The surface that the nanobody covered on its target, a PTS EIIA type-2 domain-containing protein from Bacilli, was built from helices, loops and a short stretch of strand. It combined a patch of leucine, isoleucine, alanine and methionine side chains with histidines and charged residues. All structures and changes in binding described here were predicted by computer, and none was measured.

Target sequence: MGVKNETEFSIADVITEELIYLEMKAKTKEEVVRELSELLEKNGSITNVDEFLKDVFQREKEGMTGIGNGLAIPHGKSKSVLKTCLAVGKVSTPIKWETLDDQPVQVIILFAVKDTDANTVHIKLLQKVAMLLAEETFIDNLIHATTKTEFMALLAKEPSE

Starting nanobody, numbered sequentially along the chain: DVQLVESGGGSVQAGGSLRLSCAASGRTSIIRGLAWFRQAPGKEREFVVAISWNGRTTSYADSVKGRFTISVDNAKDTVYLQMNSLKPEDTAVYYCAAGLFGALTGDEYLYWGLGTQVTVSS

Computed backbone of the complex, before any changes:
Amino acid sequence: MGVKNETEFSIADVITEELIYLEMKAKTKEEVVRELSELLEKNGSITNVDEFLKDVFQREKEGMTGIGNGLAIPHGKSKSVLKTCLAVGKVSTPIKWETLDDQPVQVIILFAVKDTDANTVHIKLLQKVAMLLAEETFIDNLIHATTKTEFMALLAKEPSE
Amino acid sequence: DVQLVESGGGSVQAGGSLRLSCAASGRTSIIRGLAWFRQAPGKEREFVVAISWNGRTTSYADSVKGRFTISVDNAKDTVYLQMNSLKPEDTAVYYCAAGLFGALTGDEYLYWGLGTQVTVSS
Repeated sequence: MGVKNETEFSIADVITEELIYLEMKAKTKEEVVRELSELLEKNGSITNVDEFLKDVFQREKEGMTGIGNGLAIPHGKSKSVLKTCLAVGKVSTPIKWETLDDQPVQVIILFAVKDTDANTVHIKLLQKVAMLLAEETFIDNLIHATTKTEFMALLAKEPSE
Repeated sequence: DVQLVESGGGSVQAGGSLRLSCAASGRTSIIRGLAWFRQAPGKEREFVVAISWNGRTTSYADSVKGRFTISVDNAKDTVYLQMNSLKPEDTAVYYCAAGLFGALTGDEYLYWGLGTQVTVSS
């Protein structure tokens, strides 16, 4: 945990290629979230998949996380999270998800948020994602990316300010 | 960036009505959801209502259901809150918030207005 200035936080600090799962075979929202959660556990980011899933699906009841154009951003703020991070998946076949535009989802960015980070780090990550979304091609670039290196580059891109 | 400006606040007698507006400007294309929150003196900020930017989904706090109505006019990038049958308990500063989601909690909203005062007297 060290002492760190919150304004220096970036998406590159919270994702690695080991947390990217291309070509997922999951067919439902529930399967996608479980598979990404299992990836998080394998990498030591969460301590309990079932506990984390409860927190993610509790949040799903509180409002849509599908933001349109094939992207969903589910998230769990959970005591089971050891280190705040992202897991990213791309499904082979678009899946049903509660979304703004009623379109199925192809790319999922799952936020695993440590309880102590919920009011600071979490918001900063969402702000950075929102700034990436200001680039009109961002979602299309994610959908068409075929390697983990490409995904990392897109997610780590610093928005123009 | 997105800027939010509330208007329409004021003083009204119990039983009266007010209509609040929240005008969004800047990079409004990234907004996916808006909400109204309110904060009375000495109390925590509380959720009032949320709406998706396309107007298709809404969620109201139980304390305002049937009295308050939210709507969105995408041509003007403006969200409205019609408040009817106002009670003294509705007295608060009302804040507009926007973000990627229409959520029930304030911790996911990225942009906030400065608020508009609503005062309901007996």

In the starting design, CDR3 laid Leu100 and Phe101 against the hydrophobic patch and paired Asp107 and Glu108 with basic target residues. CDR1 reached the target helix around Ala130, while CDR2 met the loop carrying the target's own Leu100. Each candidate was made from the baseline, the best design up to that point, and compared with it.

The first candidate was E108D+L110I, in CDR3. Glu108 had formed salt bridges with target Arg59 and Lys77 and a hydrogen bond with His75, while Leu110 lay against target Leu126 and Gln127. Predicted affinity increased, and both changes entered the baseline. Asp108 gave up Lys77, kept the other partners and added a hydrogen bond to target His122. Ile110 preserved the leucine's contacts, and framework Asp1 gained a hydrogen bond to target Gln127. The shorter acid may have fitted the histidines better, although neither change was tested alone.

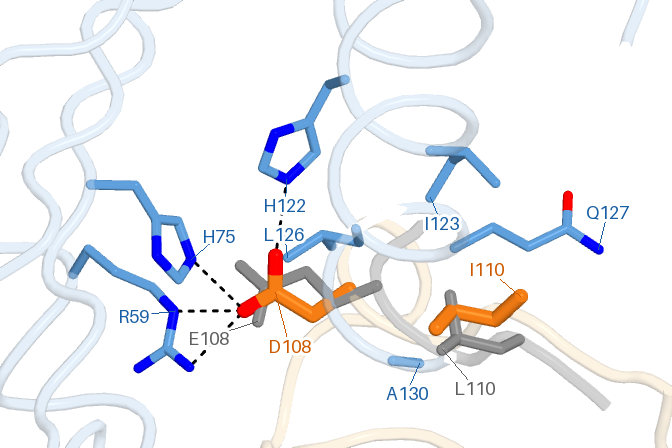
E108D+L110I, with old side chains in gray, new ones in orange and target residues, including Arg59, His75, His122 and Leu126, in blue. In every panel, a dashed line is a polar contact in that particular model; the text goes by what most predictions agree on, which may be fewer bonds.

I30T+R32T altered CDR1, where Ile30 touched target Ala130 and Ala134, and Arg32 hydrogen-bonded to the backbone of target Ile67 and leaned on target Leu100. The candidate came out far behind in the prediction. Thr30 retained only Ala130, and Thr32 lost the hydrogen bond, suggesting that threonine was too short at one or both sites.

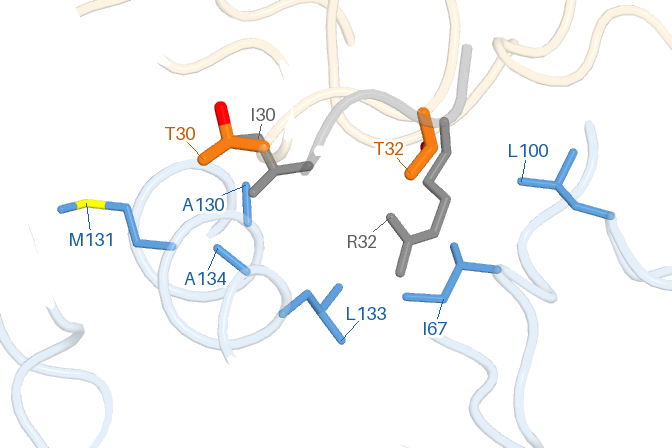
I30T+R32T near target Ile67, Leu100, Ala130 and Ala134.

T57S+I110L trimmed a CDR2 residue that grazed target Met64 and restored leucine where Ile110 met target Leu126 and Gln127. It underperformed in silico. Ser57 stayed marginal, and Leu110 added target Ile123, but the hydrogen bond from binder Asp1 disappeared. The result was consistent with a preference for isoleucine at 110, without isolating it.

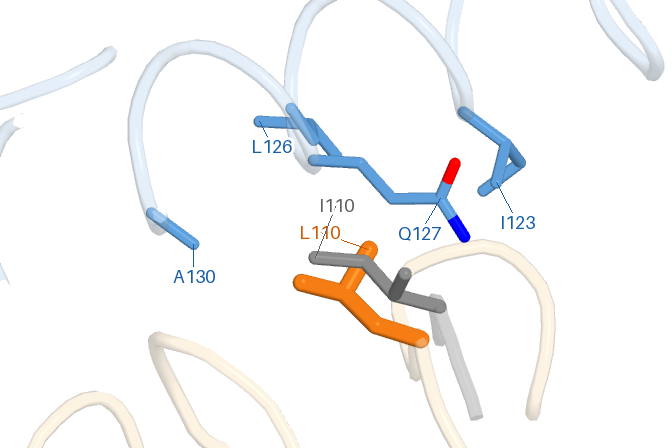
I110L beside target Ile123, Leu126 and Gln127.

In L104P+T105V, the outgoing Leu104 had rested on target Glu62 and shared a backbone hydrogen bond with it, while Thr105 only brushed target Arg59 and Glu62. This CDR3 pair gave a predicted gain and was carried forward. Pro104 lost the hydrogen bond, but Val105 settled against both target residues. Better nonpolar contact from valine, a loop stiffened by proline, or both may have outweighed that loss.

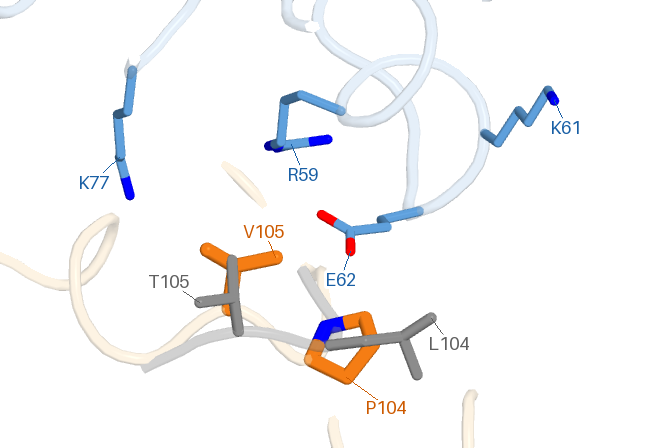
L104P+T105V with target Arg59, Lys61, Glu62 and Lys77.

G102W placed a large ring at a CDR3 position that had no steady contact with the target. It outperformed the baseline in silico and replaced it. Trp102 lay against target Met64 and Leu100, and the binder's Leu100 now reached target Ile67. The indole probably helped by covering hydrophobic surface that glycine had left open.

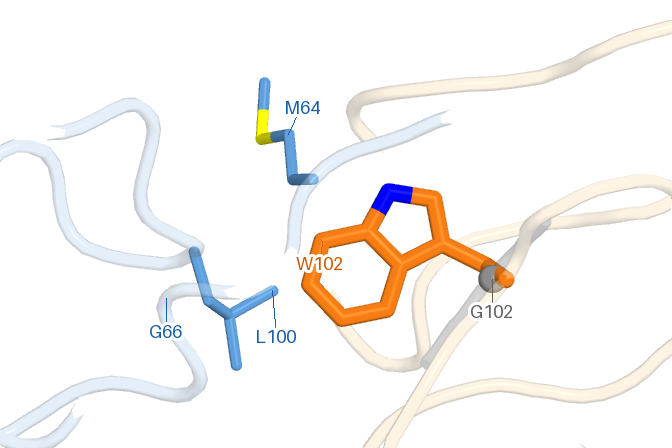
G102W with target Met64, Gly66 and Leu100.

D108S removed the carboxylate that bridged to target Arg59 and hydrogen-bonded to His75. Predicted affinity decreased. Ser108 kept only a faint contact with Arg59. Both glutamate and aspartate had formed the salt bridge, so the position appeared to need a negative charge.

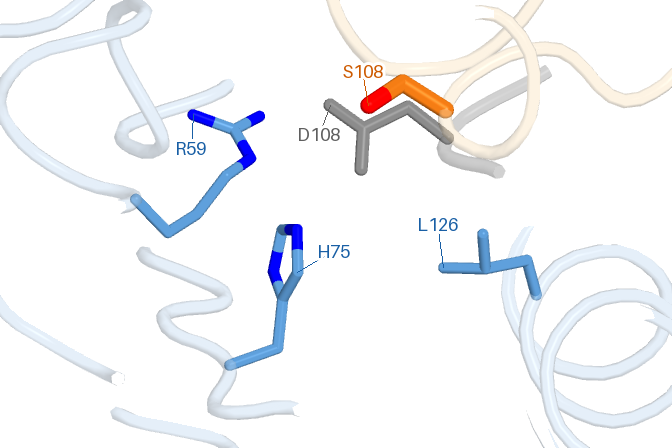
D108S near target Arg59, His75 and Leu126.

W102G+D107A took the tryptophan off target Met64 and Leu100 and replaced Asp107, which paired with target Lys77 and touched Ala118. A large predicted loss followed. Gly102 and Ala107 made only glancing contacts. Reversing the earlier gain presumably explained part of the loss, and the missing salt bridge may have added to it.

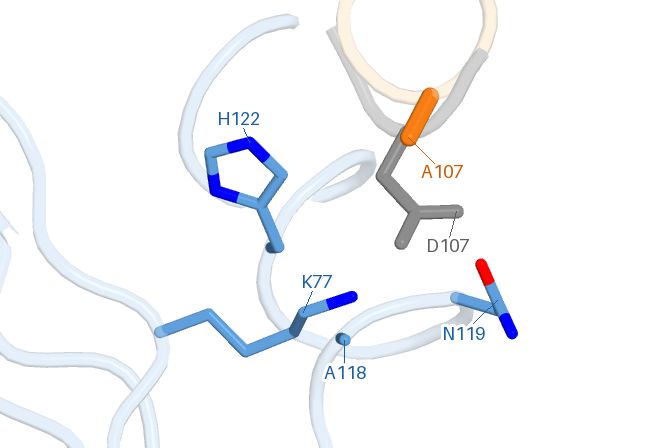
D107A among target Lys77, Ala118, Asn119 and His122.

R56K exchanged one base for another in CDR2, where Arg56 formed a salt bridge with target Asp102. Predicted affinity was essentially unchanged, and the baseline stood. Lys56 made no lasting contact, which suggested that this salt bridge contributed little.

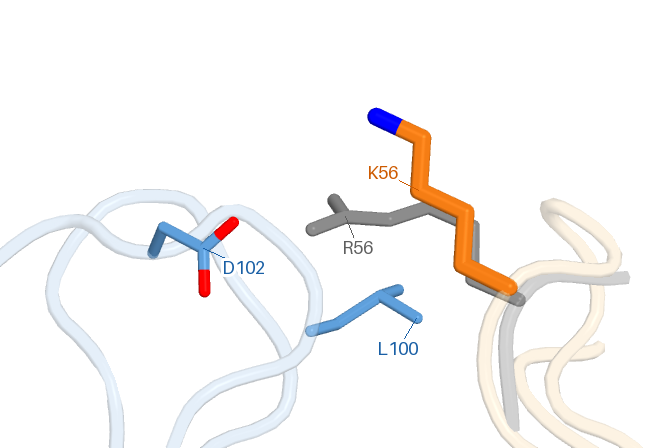
R56K near target Leu100 and Asp102.

Y109I+Y111N replaced two CDR3 aromatics: Tyr109, which skimmed target Ile123, and Tyr111, which rested on target Gln127. The pair underperformed badly in silico. The nanobody could not be placed reliably on the target, so no contacts could explain the result. One or both rings may have supported the shape of the loop.

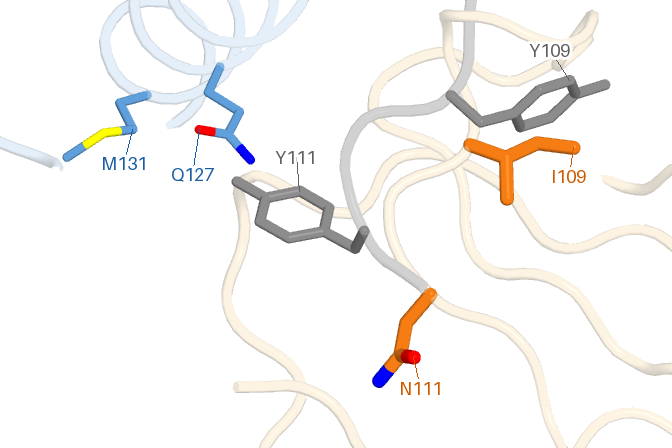
Y109I+Y111N with target Gln127 and Met131.

R32Y+D108S changed the arginine that bonded to the backbone of target Ile67, along with the acid that engaged target Arg59 and His75. Predicted affinity fell sharply. Tyr32 touched target Ile67 and Leu100 without the hydrogen bond, and Ser108 made only weak contacts. Because D108S alone had cost less, the tyrosine probably added to the damage. Like threonine, it failed to reproduce arginine's bond to the backbone.

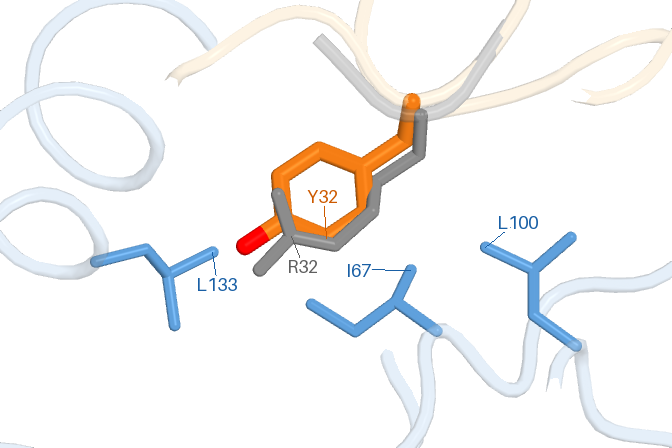
R32Y beside target Ile67, Leu100 and Leu133.

D107G removed just the side chain that paired with target Lys77 and touched Ala118. On its own, this change was expected to hurt greatly. Gly107 had no steady partner, and contacts shifted across all three CDRs. Together with the alanine variant, this suggested that Asp107 anchored the interface, although glycine may also have loosened the loop.

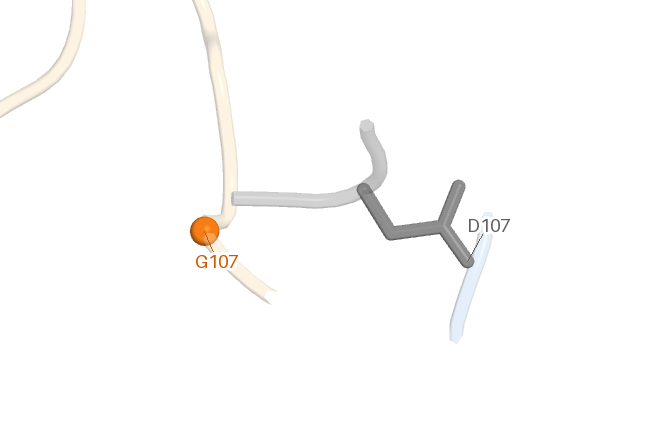
D107G, with the old binder laid onto the new pose and no target residue close enough to be drawn.

R27A+L100I involved CDR1 Arg27, which lay along target Met131 and formed a salt bridge with Glu161, and binder Leu100, which contacted target Ile67, Ala130 and Leu133. The candidate came out behind in the prediction. Ala27 lost both partners, and Ile100 no longer reached Leu133. Either the lost arginine contacts or the altered branching could have been responsible.

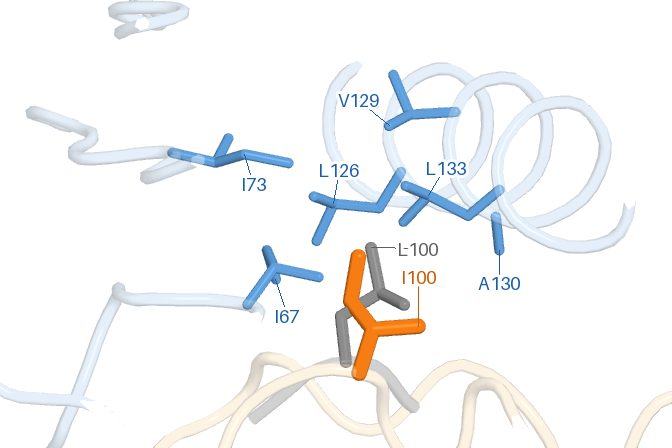
Binder L100I among target Ile67, Ala130 and Leu133.

L100W+Y111H enlarged the same leucine, between target Ile67, Ala130 and Leu133, and replaced the tyrosine on target Gln127. The predicted loss was large. Trp100 kept the leucine's partners, but His111 made no stable contact, and binder Ile30 came off target Ala130. Crowding by tryptophan and removal of the tyrosine were both plausible causes.

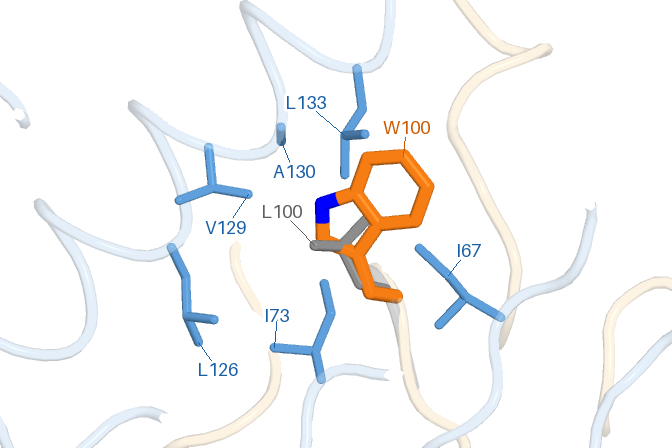
Binder L100W among target Ile67, Ile73, Ala130 and Leu133.

R56W+P104Y put aromatics in place of Arg56, the partner of target Asp102, and Pro104, which grazed target Glu62. Predicted affinity decreased. Trp56 found no steady partner, whereas Tyr104 lay against Glu62 and recovered the backbone hydrogen bond. Since R56K had shed the salt bridge at no evident cost, the likelier causes were tryptophan's bulk or the loss of proline's rigidity.

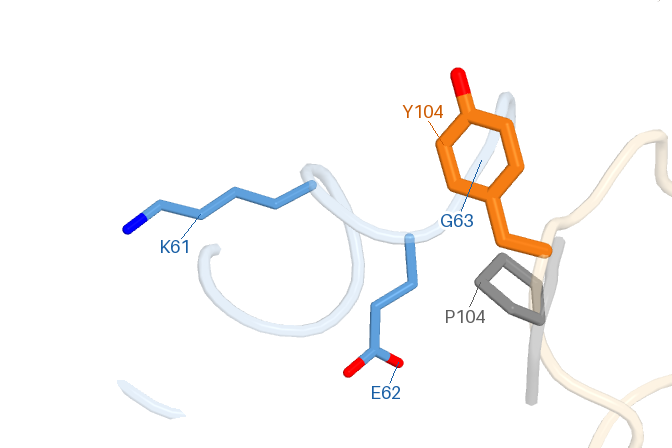
P104Y beside target Lys61, Glu62 and Gly63.

S52A+P104S changed two lightly engaged residues, CDR2 Ser52 near target Leu100 and Pro104 near target Glu62. The combination was expected to hurt. Ala52 remained peripheral, and Ser104 regained the backbone bond. Binder Asp108 added polar contacts, while binder Leu100 lost target Ile67 and binder Tyr111 lost target Gln127. Proline's effect on loop shape may again have mattered more than the hydrogen bond, though position 104 was never changed alone.

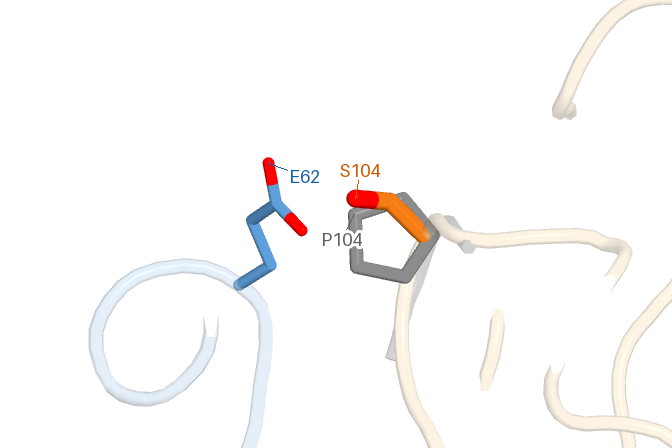
P104S next to target Glu62.

S52T+L100V enlarged the serine that skimmed target Leu100 and shortened the binder leucine spanning target Ile67, Ala130 and Leu133. It fell far behind in the prediction. Thr52 made firmer contact, but Val100 retained only Ala130. Valine was probably too short for this patch, although a cost from threonine could not be excluded.

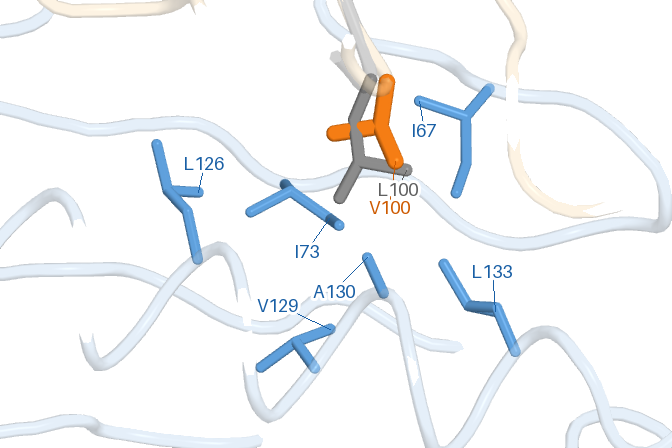
Binder L100V with target Ile67, Ala130 and Leu133.

A103F added a ring to a CDR3 alanine that lightly touched target Arg59, Glu62 and Gly63. Predicted affinity dropped steeply. Phe103 pressed against those residues as well as target Met64, Thr65 and His75, while binder Val105 and Tyr111 lost contacts. The wider footprint did not explain the loss, but the ring may have crowded a largely polar site or screened its charges from water.

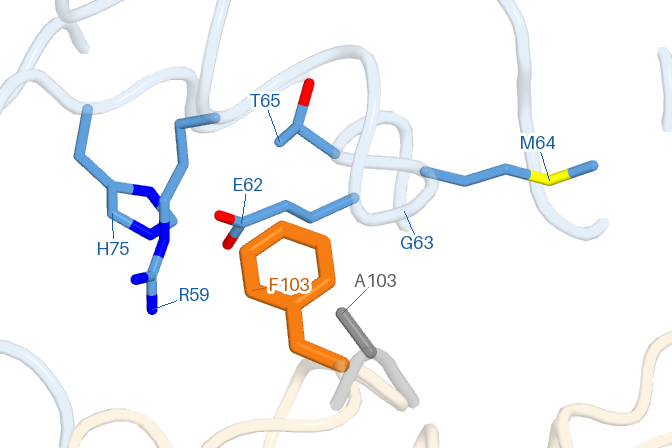
A103F among target Arg59, Glu62, Gly63, Met64, Thr65 and His75.

The best design overall was therefore E108D+L110I+L104P+T105V+G102W. It came out far ahead of the starting nanobody in the prediction, and its interface was modelled with confidence.

Final sequence: DVQLVESGGGSVQAGGSLRLSCAASGRTSIIRGLAWFRQAPGKEREFVVAISWNGRTTSYADSVKGRFTISVDNAKDTVYLQMNSLKPEDTAVYYCAAGLFWAPVGDDYIYWGLGTQVTVSS

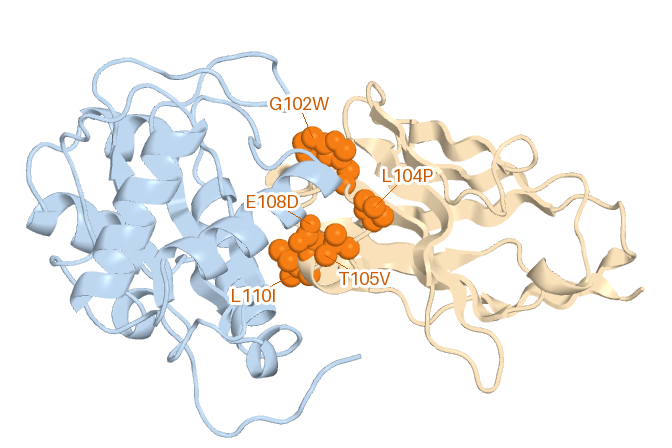
The whole final complex, with the target in pale blue, the binder in pale orange and side chains that differ from the start as orange spheres.

Against this target, the predictions favored an interface carried mainly by CDR3. Its hydrophobic part comprised leucine at 100, spanning target Ile67, Ala130 and Leu133; the unvaried Phe101, against target Ile73, His75 and Leu126; and tryptophan at 102, covering target Met64 and Leu100. Its charged part comprised aspartates at 107 and 108, facing target Lys77 and Arg59. Paired changes gave less direct support for Pro104, Val105 and Ile110, for keeping the tyrosines at 109 and 111, and for CDR1 Ile30 and Arg32, with its hydrogen bond to the target backbone. Position 56 accepted either arginine or lysine. The predictions disfavored removing either aspartate, putting a bulky ring at 103 and, in the combinations tried, altering the size or branching of the leucine at 100.